Designing an antibody against a Rhizobium DUF6894 protein

The target is a DUF6894 domain-containing protein from Rhizobium: MARFFFHIRRNGVLEMDTEGVEFSNHEAAHADAVRFVRELLAERIMSDGTIDEECVQVASETGDLLSEVECGSLVRLTCASYRT

The starting antibody Fv, numbered sequentially along each chain, is: VH: QVQLPESGPRLVKPSETLSLTCSVSGESVSSRMYVRTWIRQHPGKGLEWIGNIQGSGSAVYSPSLKTRLTISIDTSKNQFYLRLNSATAADTAVYYCARRYRSLILRDILSSGMDVWGQGTTVTVSS VL: DIVMTQSPLSLPVTPGEPASISCRSSQSLVDGYGFNYLDWYLQKPGQSPQLLIYLASNRASGVPDRFSGSGSGTYFTLKISRVEAEDVGVYYCMQTLQRPRTFGQGTKVEIK

Every structure and effect on binding here is a computed prediction, and none has been measured.

The first trial mutates heavy-chain serine 58 to glutamine, and predicted binding is indistinguishable from that of the parent, the best design so far. Serine rests against target Val21 and hydrogen bonds to the Glu22 backbone. Glutamine keeps Val21 and reaches Phe23 but loses that bond, apparently an even trade. Serine stays.

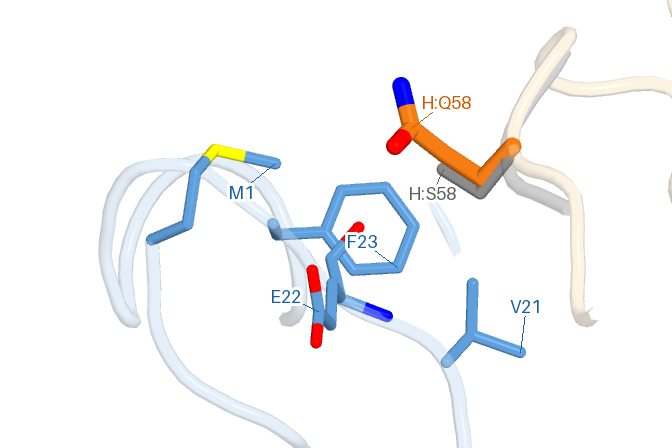
Heavy-chain serine 58 to glutamine, with the old side chain gray, the new one orange, and target residues including Val21, Glu22 and Phe23 blue. In every panel, a dashed line is a polar contact in that particular model; the text follows the consensus of the predictions, so the two can differ.

A variant with heavy-chain serine 103 to lysine is predicted to bind about as well as the parent. Serine hydrogen bonds to target Glu15, while lysine forms a salt bridge there and lies along His7, Ile8 and Phe36. Nearby, heavy-chain Ile105 loses its contact with target Ile8 and its bond to Arg10, which may cancel the gain.

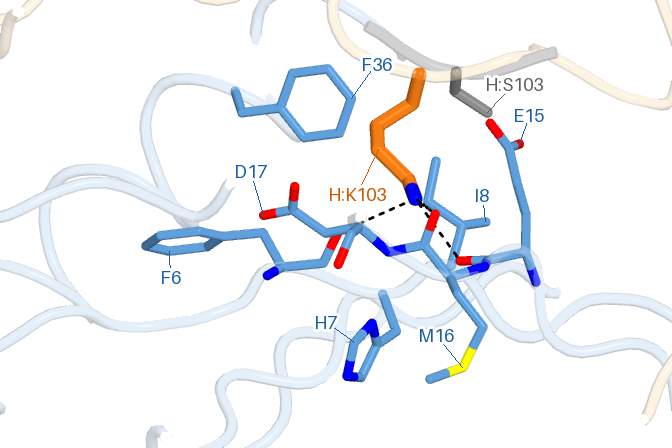
Heavy-chain serine 103 to lysine, among target His7, Ile8, Glu15 and Phe36.

Heavy-chain serine 103 to valine plus leucine 106 to glycine, set against the parent, is modelled as equivalent. Valine replaces the hydrogen bond with packing against target Ile8, Glu15 and Asp17. Glycine gives up leucine's contacts with target Ile8, Phe36, Leu40, Arg44 and Glu54. The contacts do not explain why so much can be spared, and the parent stands.

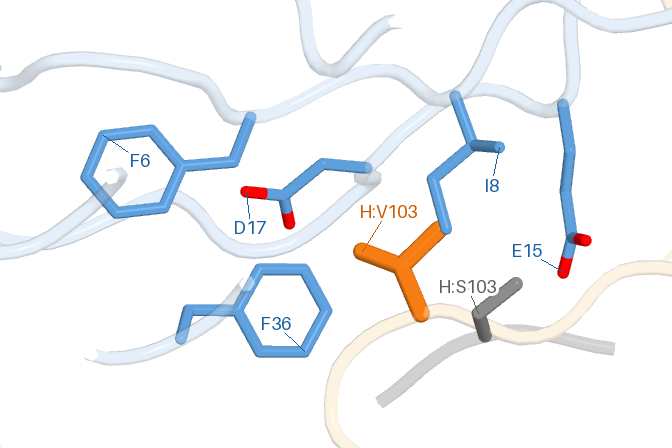
Heavy-chain serine 103 to valine, beside target Ile8, Glu15 and Asp17.

Next come heavy-chain serine 56 to asparagine and light-chain arginine 99 to serine, with binding expected to be looser. Position 56 swaps contact with target Phe23 for a hydrogen bond to Asp32, and position 99 leaves target Arg3. Heavy-chain Asn52 also loses its hold on target Glu19, a plausible cost that cannot be assigned to either mutation alone.

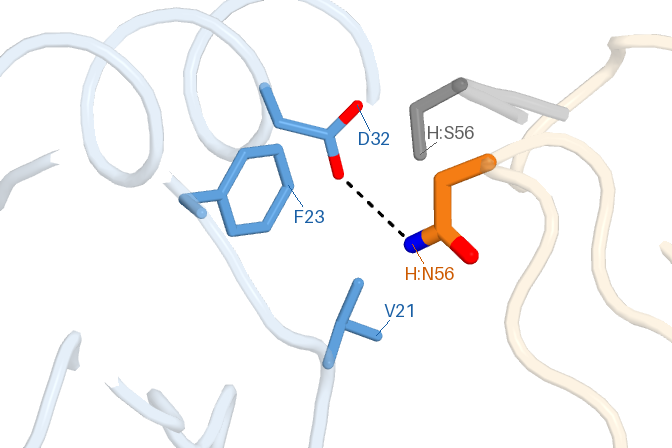
Heavy-chain serine 56 to asparagine, with target Val21, Phe23 and Asp32.

A variant combining heavy-chain arginine 32 to tryptophan with light-chain threonine 96 to isoleucine is predicted to be a far weaker binder. Tryptophan still lies against the target helix and removes a positive charge from beside target Arg35, but sacrifices the salt bridge to Asp32. Position 96 keeps its backbone bond to target Thr18. The lost bridge is the natural suspect, though isoleucine may contribute.

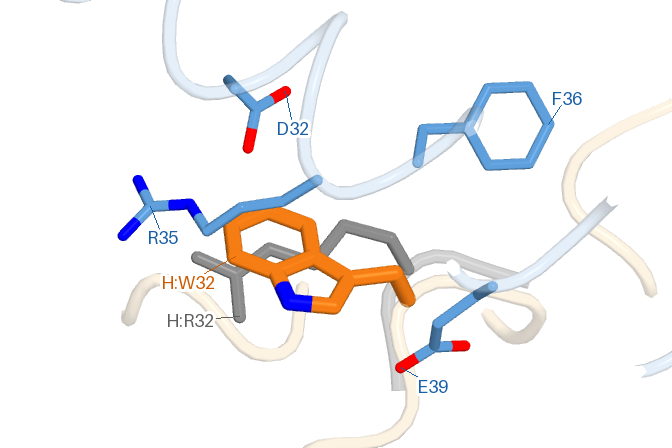
Heavy-chain arginine 32 to tryptophan, with target Asp32, Arg35, Phe36 and Glu39.

Heavy-chain methionine 33 to leucine, compared with the parent, gives stronger predicted binding. Methionine sits against target Phe36, Glu39 and Leu40, and leucine keeps these while adding Glu43. Branched and less flexible, it may fit this partly hydrophobic helix face at a lower cost in lost motion. The gain comes even though heavy-chain Leu106 loses its bond to target Arg44 and heavy-chain Arg107 its bridge to target Glu43. This variant becomes the parent.

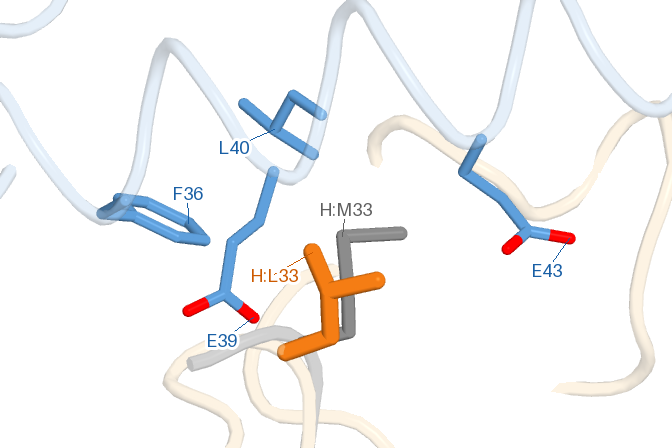
Heavy-chain methionine 33 to leucine, against target Phe36, Glu39, Leu40 and Glu43.

With heavy-chain leucine 33 to histidine, binding is expected to be far looser than the parent's. The modelled complex is too uncertain for new contacts to be read, but a polar ring is plausibly a poor substitute for leucine beside target Phe36 and Leu40. Leucine stays.

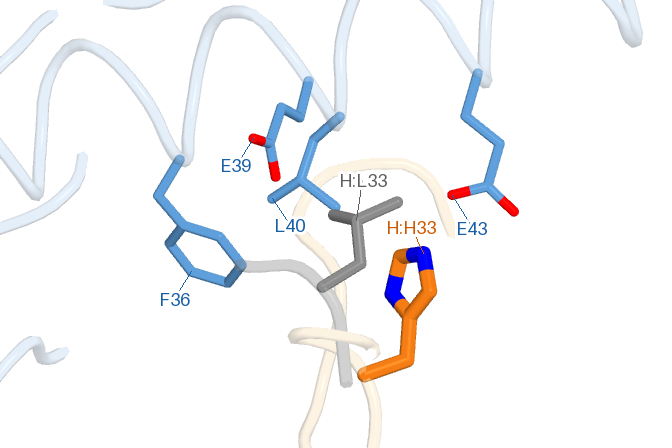
Heavy-chain leucine 33 to histidine, with target Phe36, Glu39, Leu40 and Glu43.

Built from the same parent, the variant with heavy-chain arginine 100 to serine and serine 103 to arginine is the weaker predicted binder. Position 100 loses its salt bridge to target Glu19. The new arginine at 103 trades a hydrogen bond to target Glu15 for one to the Phe6 backbone, plus broad packing. Since position 103 accepts lysine, the missing bridge seems the likelier cause.

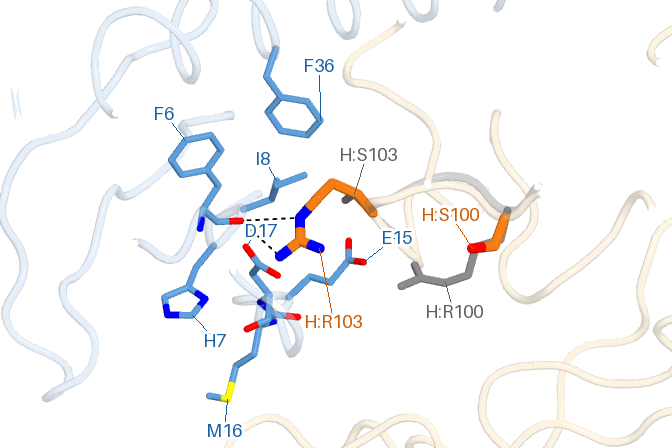
Heavy-chain serine 103 to arginine and arginine 100 to serine, with target Phe6, Ile8, Glu15, Asp17 and Phe36.

Heavy-chain serine 30 to leucine plus light-chain leucine 97 to proline, against the parent, is computed to bind more weakly. Before and after, position 30 only grazes target Arg35 and Glu39, as position 97 does target Thr18. Heavy-chain Asn52 stops packing against target Glu19, but the contacts explain little. Proline might constrain its loop unfavorably.

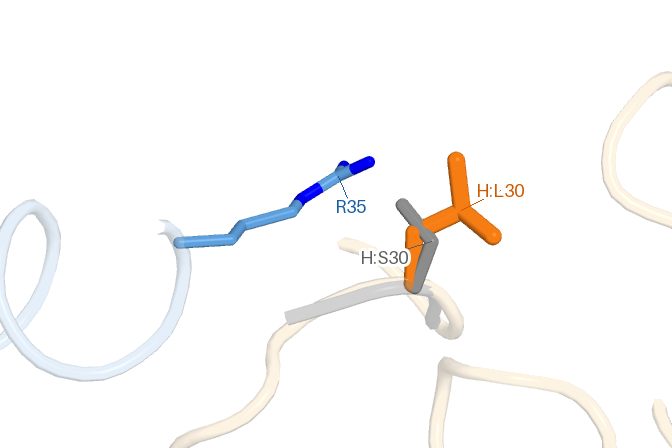
Heavy-chain serine 30 to leucine, near target Arg35.

Light-chain arginine 99 to proline and arginine 101 to tyrosine together leave predicted binding about the same. Proline keeps contact with target Glu19 and removes a like charge near Arg3. Tyrosine replaces the salt bridge to Glu19 with a hydrogen bond, so a neutral donor may suffice in this pairing. Neither is carried forward.

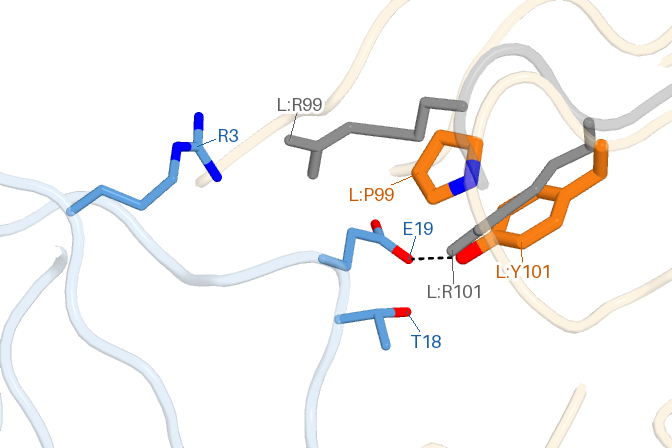
Light-chain arginine 99 to proline and arginine 101 to tyrosine, with target Arg3, Thr18 and Glu19.

The heavy-chain serine 31 to glutamate variant is predicted to be much weaker than the parent. Serine hydrogen bonds to target Glu39, whereas glutamate finds no lasting partner. Heavy-chain Arg32 trades its backbone bond to target Glu39 for a salt bridge, and heavy-chain Leu33 loses contact with that residue. Repulsion between the carboxylates may be shifting the loop.

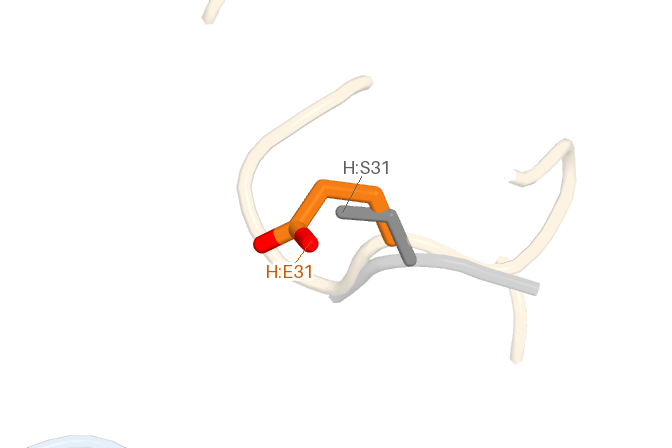
Heavy-chain serine 31 to glutamate, with the old binder laid onto the new pose and no target residue close enough to draw.

Light-chain arginine 99 to tyrosine plus arginine 101 to serine, compared with the parent, is modelled as far weaker. Tyrosine keeps the packing against target Glu19 and adds a hydrogen bond, but serine loses the salt bridge and makes no stable contact. Heavy-chain Asn52 and Val60 also stop packing against target Glu19. Given the earlier tyrosine at 101, that position may need enough length to reach the acid.

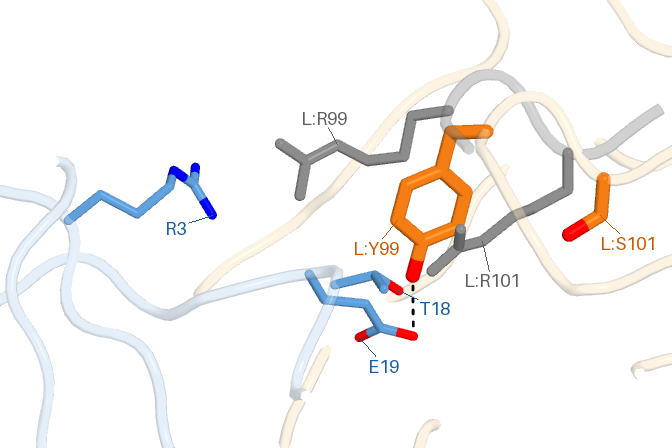
Light-chain arginine 99 to tyrosine and arginine 101 to serine, with target Arg3, Thr18 and Glu19.

For heavy-chain leucine 110 to arginine, expected binding is much like the parent's. Packing against target Glu43 becomes a salt bridge, and heavy-chain Tyr101 gains a hydrogen bond to the same residue. The cost of stripping water from these groups may offset their pairing. The parent is unchanged.

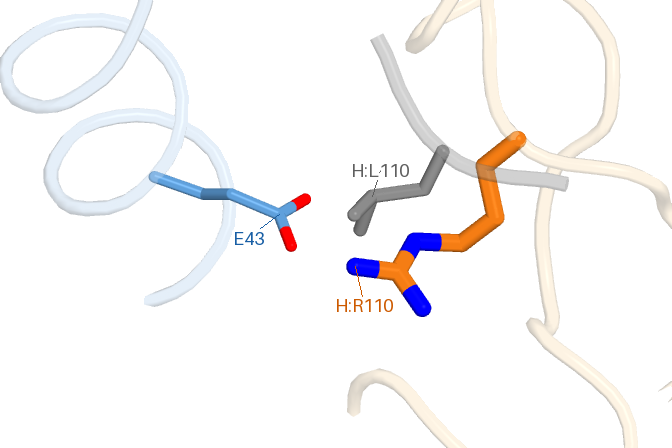
Heavy-chain leucine 110 to arginine, beside target Glu43.

A variant with heavy-chain leucine 104 to tryptophan and light-chain tyrosine 33 to glutamate is the stronger predicted binder. Tryptophan retains leucine's packing and backbone bond to target Glu15 and adds a side-chain hydrogen bond, which its ring NH can donate. Heavy-chain Ile105 gains contact with target Val13. The glutamate keeps tyrosine's contact with target Leu14 but loses Met16. The new bond is an appealing explanation, though neither mutation is tested alone. Both enter the parent.

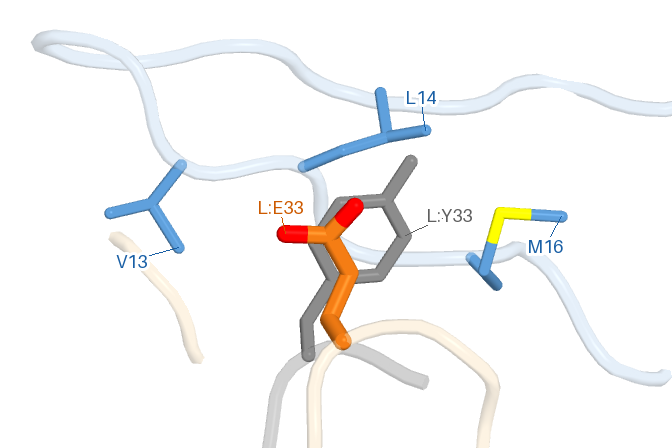
Light-chain tyrosine 33 to glutamate, with target Val13, Leu14 and Met16.

Heavy-chain tryptophan 104 to arginine plus light-chain arginine 99 to aspartate, against this parent, gives weaker predicted binding. Arginine keeps the packing and backbone bond to target Glu15, but loses the side-chain bond and forms no salt bridge. Aspartate exchanges a like charge near target Arg3 for one near Glu19, which loses packing from heavy-chain Asn52 and Val60. Either mutation could be responsible, and neither is kept.

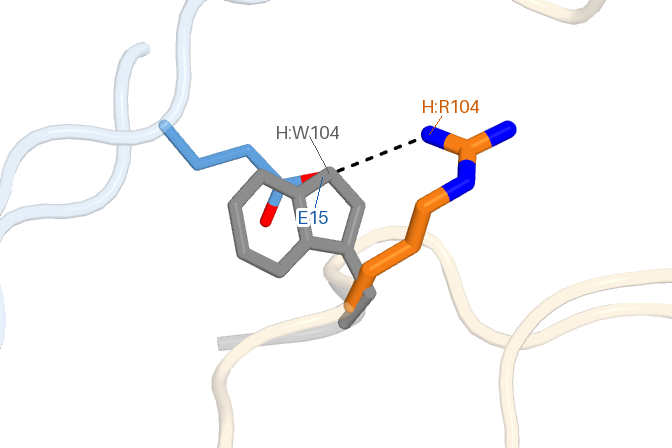
Heavy-chain tryptophan 104 to arginine, beside target Glu15.

The best design carries heavy-chain methionine 33 to leucine, heavy-chain leucine 104 to tryptophan and light-chain tyrosine 33 to glutamate. Its interface is confidently modelled, and it is predicted to bind far better than the start. Its sequence is: VH: QVQLPESGPRLVKPSETLSLTCSVSGESVSSRLYVRTWIRQHPGKGLEWIGNIQGSGSAVYSPSLKTRLTISIDTSKNQFYLRLNSATAADTAVYYCARRYRSWILRDILSSGMDVWGQGTTVTVSS VL: DIVMTQSPLSLPVTPGEPASISCRSSQSLVDGEGFNYLDWYLQKPGQSPQLLIYLASNRASGVPDRFSGSGSGTYFTLKISRVEAEDVGVYYCMQTLQRPRTFGQGTKVEIK

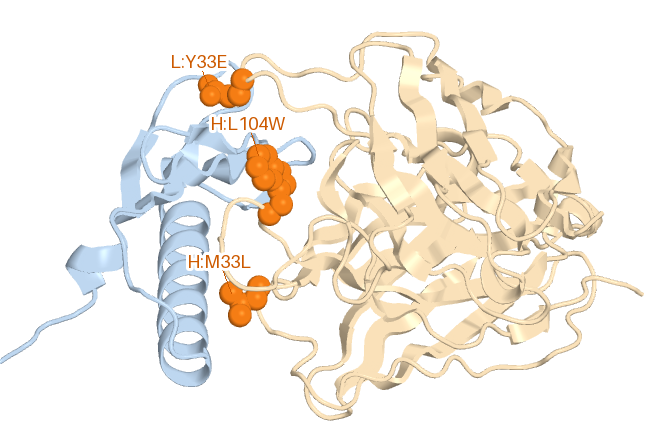
The final complex, with the target pale blue, the binder pale orange and side chains that differ from the start as orange spheres.

Along the target helix, the predictions favor a small hydrogen bond donor at heavy-chain 31 for target Glu39, arginine at heavy-chain 32 for target Asp32, and leucine at heavy-chain 33 against target Phe36 and Leu40. Around target Glu19, they favor arginine at heavy-chain 100, a long donor at light-chain 101, and undisturbed packing by heavy-chain Asn52 and Val60. At target Glu15, they favor heavy-chain Trp104, accompanied by light-chain Glu33 beside target Leu14. Apart from heavy-chain 31 and 33, these preferences are inferred from paired mutations.

Extra salt bridges from heavy-chain 103 or 110 bring no predicted gain. The changes to avoid appear to be an acid facing target Glu39 or Glu19, a polar ring at heavy-chain 33, and side chains that give up a salt bridge to target Asp32 or Glu19 without offering a hydrogen bond in its place.